The target is the CENP-V/GFA domain-containing protein from Marivivens niveibacter.

Target sequence: MEGYHAGGCQCGRVRYRISNMMDNGHACHCRMCQKASGSLVMFWVSCPVSNLTWTRNMPEVFSSSDIAERSFCRDCGTTLTFRRIGRPHVSISIASLDKPQDVPLKFVWGVEARTDHFDMLDTVPSHKSDMDFITTEQAVLTSHQHPDHET

Starting minibinder: STEQKIEDLIDFAFDHALGNAKLAMSIIASIIQDYPKFAEELKQYIENGDYTEEEAREIIREVLRKVYAEKAKQ

All structures and binding effects here are computed estimates that experiments would still need to confirm.

The opening round pairs L9Y with F12W in the binder's first helix, giving a predicted affinity gain. Y9 keeps leucine's contact with the target's M22 and adds a hydrogen bond to the target backbone at D23. W12 hydrogen-bonds to the target's S46 but loses phenylalanine's contact with H26. Either mutation could be responsible, and both are carried forward.

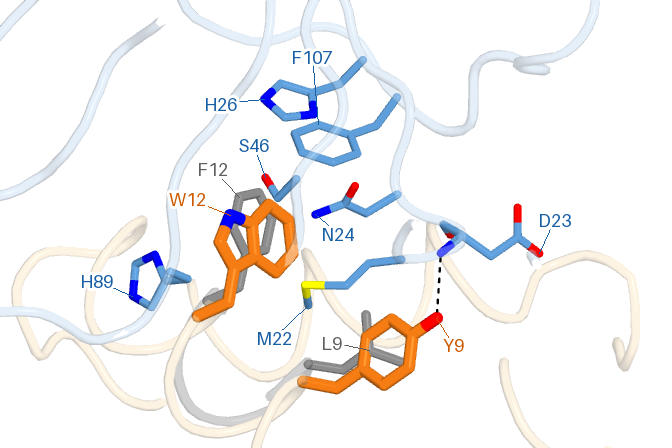
L9Y and F12W near the target's M22, D23, H26 and S46, with old side chains in gray, new ones in orange and target residues in blue. Only one of the repeated predictions is pictured each time, with dashes for its possible hydrogen bonds; the description keeps to bonds found in a majority of the models.

Here W12Y with D15Y sharply lowers predicted binding against the best design so far. The binder's D15 had formed salt bridges with the target's R84 and R87 and a hydrogen bond to H89. Tyrosine cannot supply that charge, but the modelled complex is too uncertain to show what either new ring does.

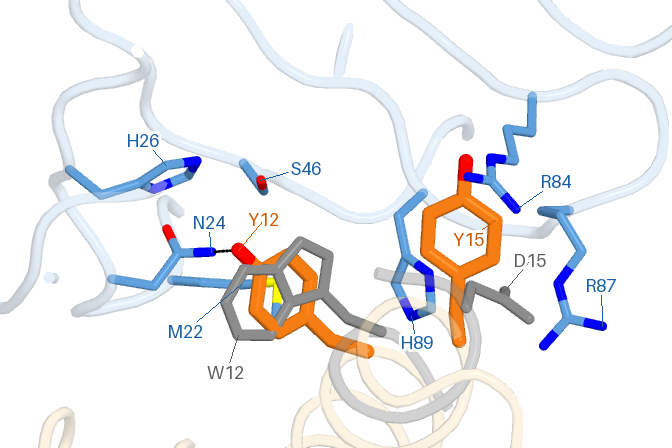
W12Y and D15Y with the target's M22, S46, R84, R87 and H89.

In the calculations, the reversal W12F appears to boost binding. F12 gives up the hydrogen bond to the target's S46 and regains H26, while still touching M22, N24, H89 and F107. The smaller ring probably fits this site better. The mutation stays, leaving L9Y as the only change from the start and the evident source of the first gain.

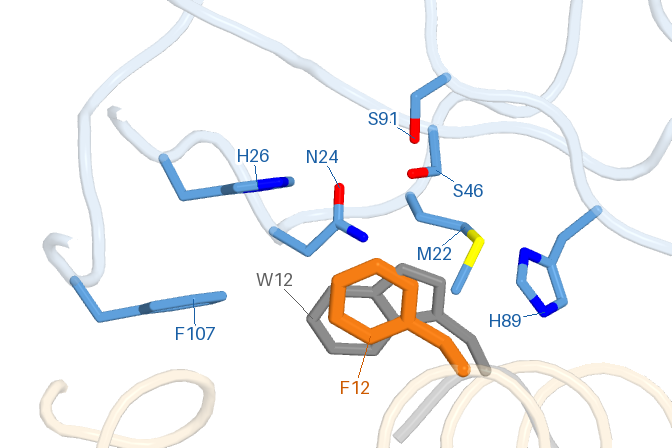
W12F among the target's M22, N24, H26, H89 and F107.

What Y9E and I31L produce together is weaker predicted binding. E9 only grazes the target's M22 and loses the backbone hydrogen bond. In the binder's second helix, L31 keeps isoleucine's contacts with the target's N24 and F107 and adds K106. Losing tyrosine is a plausible cause, though the two effects are not separated.

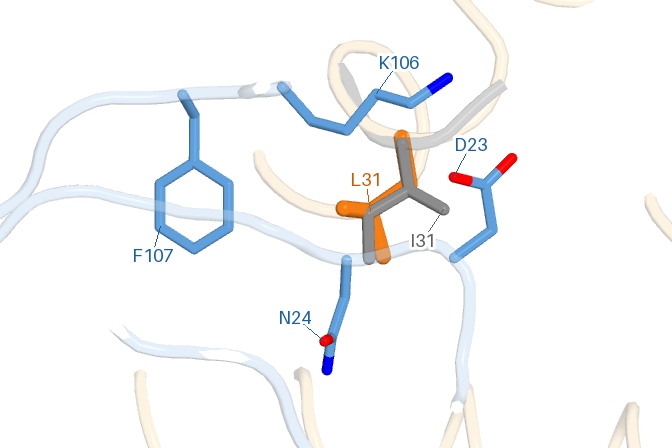
I31L beside the target's N24, K106 and F107.

The next variant, I31N, brings a large predicted affinity loss. Asparagine hydrogen-bonds to the target backbone at D23 but no longer reaches F107, and the binder's F12 loses touch with N24. A new polar bond seems a poor exchange for isoleucine's nonpolar fit.

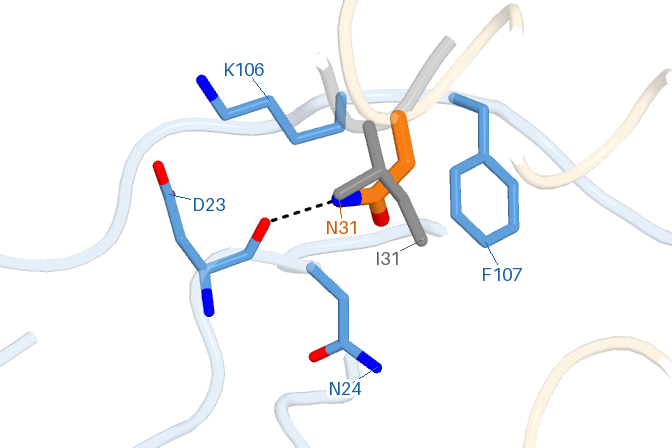
I31N with the target's D23, N24 and F107.

Here D15W with L18Q greatly lowers predicted binding. W15 lies against the target's F82 and R84, without any of aspartate's salt bridges or hydrogen bonds. The binder's loop residue L18 only brushed R84, and Q18 makes no lasting contact, so position 15 is the likelier cause.

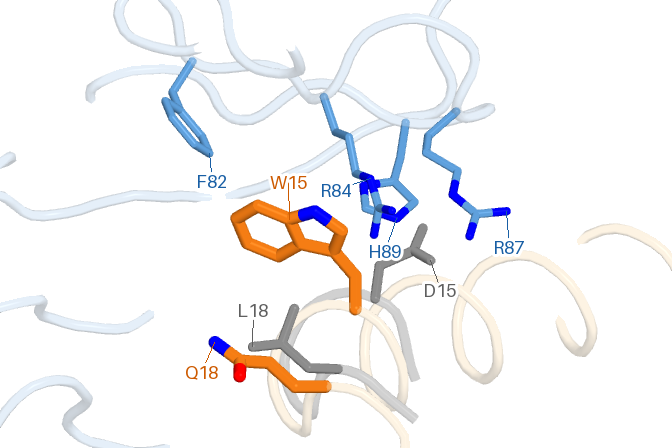
D15W and L18Q near the target's F82, R84, R87 and H89.

According to the model, I31T appears to compromise binding. Threonine branches like isoleucine but is smaller and more polar, and it keeps the target's N24 while losing F107. The binder's D34 also ends up near the target's D23, where like charges may repel.

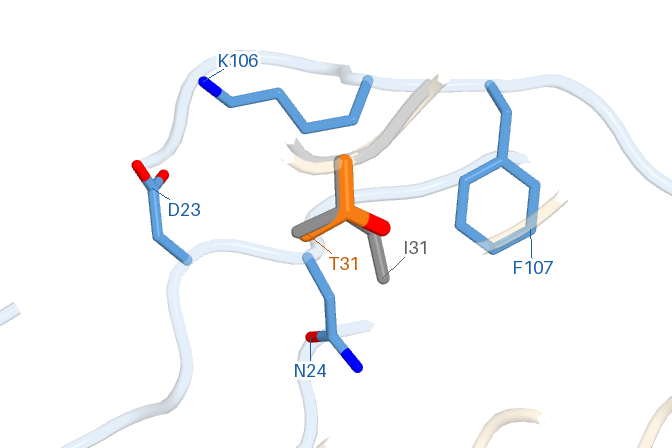
I31T alongside the target's D23, N24 and F107.

What L18Q and L23M produce is essentially unaltered predicted binding. Q18 again has no stable partner, while M23, in the binder's second helix, rests on the target's W109 just as leucine did. Neither is kept, but the apparent tolerance of Q18 points further toward D15W as the cause of the earlier loss.

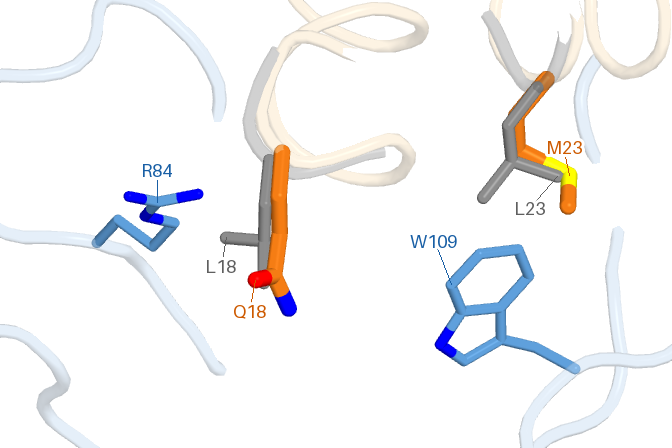
L18Q and L23M with the target's R84 and W109.

Variant I31M gives a predicted affinity loss. Methionine touches the target's N24 and F107, as isoleucine does, so the contacts do not explain the result. Its more flexible chain may cost more to hold in place.

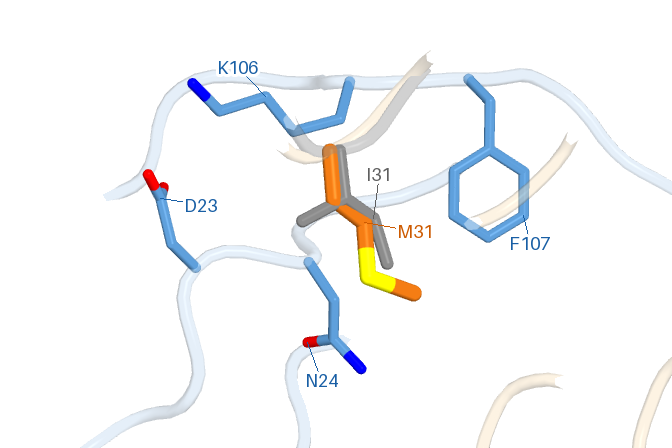
I31M next to the target's N24 and F107.

Here Y9P with L23V lowers predicted binding by a wide margin. P9 loses tyrosine's hydrogen bond and hardly meets the target's M22, which the binder's D8 now touches and F12 no longer does. V23 still contacts the target's W109. Proline may distort the first helix, although valine could share the blame.

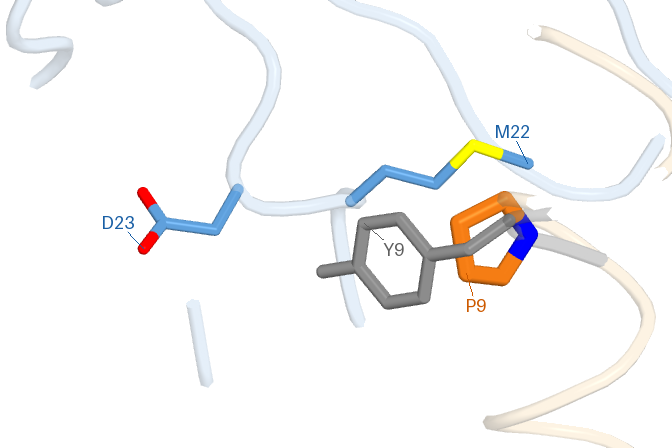
Y9P near the target's M22 and D23.

In the model, D8R appears to compromise binding severely. Aspartate at this first-helix position only skimmed the target's M22 and P48. Arginine settles against P48, but the binder's D15 stops packing against H89. The long, positive side chain may unsettle the helix near the target's arginines.

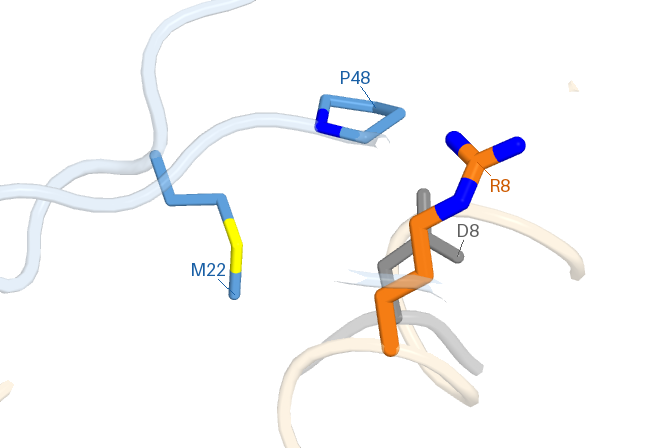
D8R with the target's M22 and P48.

What D34E produces, in a binder loop, is about the same predicted binding. Glutamate preserves the salt bridge to the target's K106, though it also approaches the negative D23. Either acid seems to serve, and D34 stays.

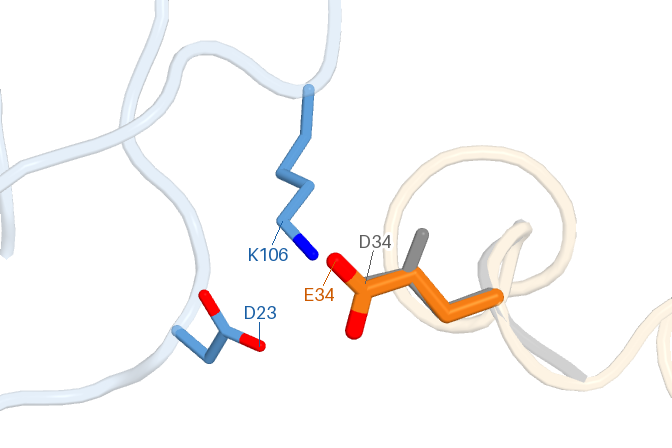
D34E beside the target's D23 and K106.

Variant D15N leads to a steep predicted affinity loss. Asparagine is close to aspartate in shape and still hydrogen-bonds to the target's R84, but both salt bridges and the hydrogen bond to H89 disappear. The binder's D11 also loses its salt bridge to R87. This is strong evidence that the charge at position 15 matters.

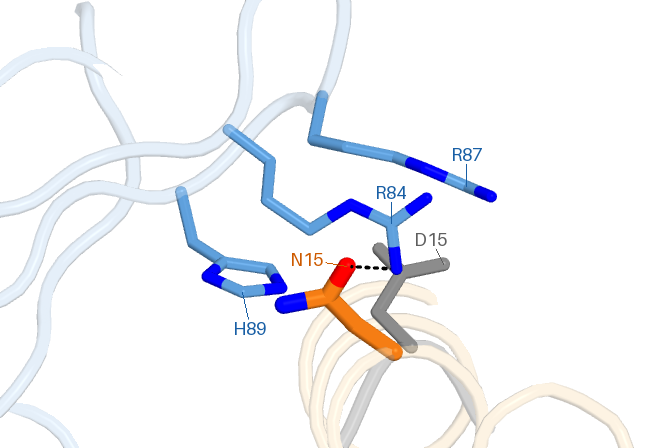
D15N facing the target's R84, R87 and H89.

Here H16M, in the first helix, raises predicted binding. Histidine touched only the target's W109, whereas methionine also reaches H26 and F107. A pliable, nonpolar chain plausibly suits this cluster of rings better than polar histidine does. M16 joins Y9 in the best design so far.

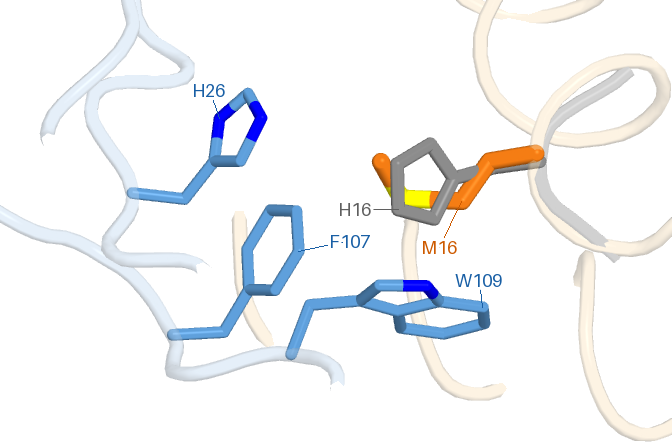
H16M against the target's H26, F107 and W109.

By the calculations, D15S appears to compromise binding. Serine retains only the hydrogen bond from the binder's backbone to the target's R84, giving up both salt bridges and the contacts with H89. As with the other replacements here, the missing charge is a likely reason.

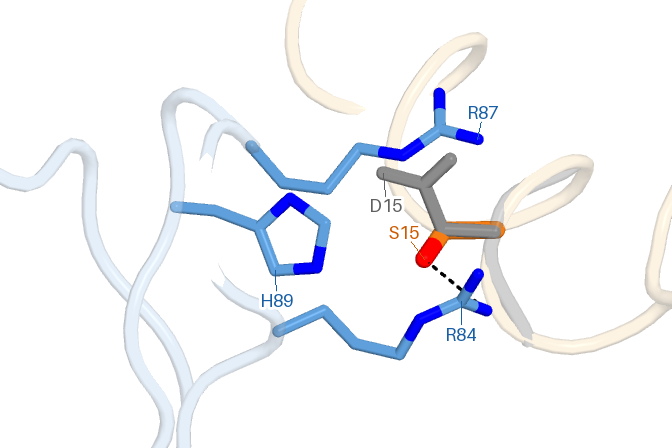
D15S with the target's R84, R87 and H89.

What M16L produces is little change in predicted binding. Leucine keeps the target's F107 and W109 but lets go of H26, suggesting that nonpolar contact with the first two is what counts. M16 is retained.

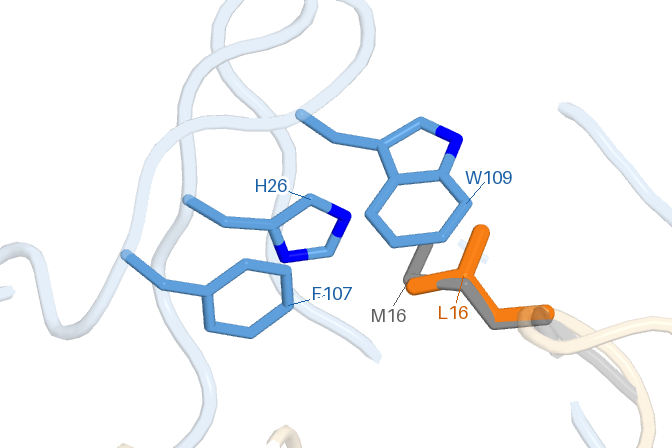
M16L near the target's H26, F107 and W109.

The variant combining Y9K and D15S shows a large predicted affinity loss. K9 trades tyrosine's M22 contact and backbone hydrogen bond for a salt bridge to the target's D23, while S15 again keeps only its backbone bond. The binder's I31 picks up contacts, but D34 loses its salt bridge to the target's K106. Since D15S alone cost less, lysine appears to add to the damage.

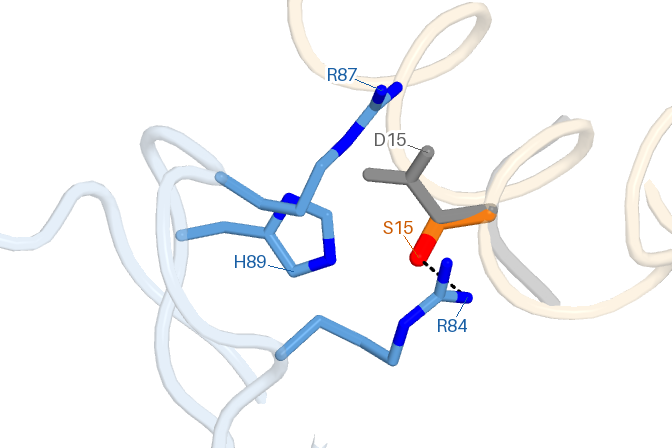
D15S beside the target's R84, R87 and H89.

Here I31F lowers predicted binding substantially. With M16 present, I31 touches only the target's N24, and phenylalanine adds F107. However, the binder's F12 exchanges N24 for S46, and M16 loses H26. The bulky ring seems to gain its contact by displacing its neighbors.

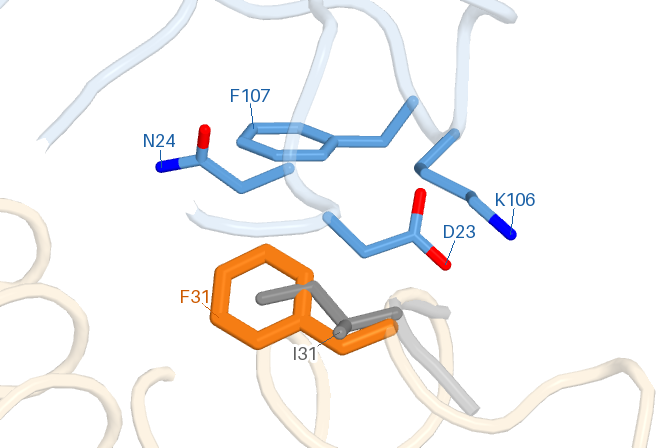
I31F with the target's N24 and F107.

The best design overall carries L9Y and H16M. It has a confidently modelled interface and is predicted to bind far better than the start.

Final sequence: STEQKIEDYIDFAFDMALGNAKLAMSIIASIIQDYPKFAEELKQYIENGDYTEEEAREIIREVLRKVYAEKAKQ

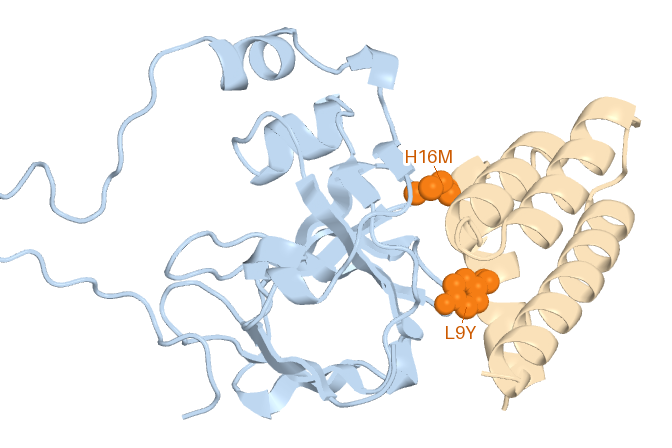
The final complex, with the target in pale blue, the binder in pale orange and the changed side chains, Y9 and M16, as orange spheres.

For this target, the predictions favor a nonpolar center flanked by paired charges. On the binder's first helix, they favor tyrosine at 9 to cover the target's M22 and hydrogen-bond to the backbone at D23, phenylalanine at 12 to fit among M22, N24, H26, H89 and F107, and methionine or leucine at 16 against F107 and W109. Position 15 is best left as aspartate, engaging the target's R84, R87 and H89.

On the second helix, the binder's L23 and I27 cover the target's W109, with methionine apparently tolerated at 23. Isoleucine is preferred at 31, beside the target's N24, and either acid at 34 can pair with K106. The binder's K5 and D11 add salt bridges to the target's E2 and R87, though neither was varied.

The predictions argue against removing the charge at 15, putting arginine at 8 or tryptophan at 12, and making 31 polar, more flexible or bulkier. Charged residues and proline at 9 also fared poorly, though only alongside other mutations. An added contact seems to help only when the surrounding fit survives.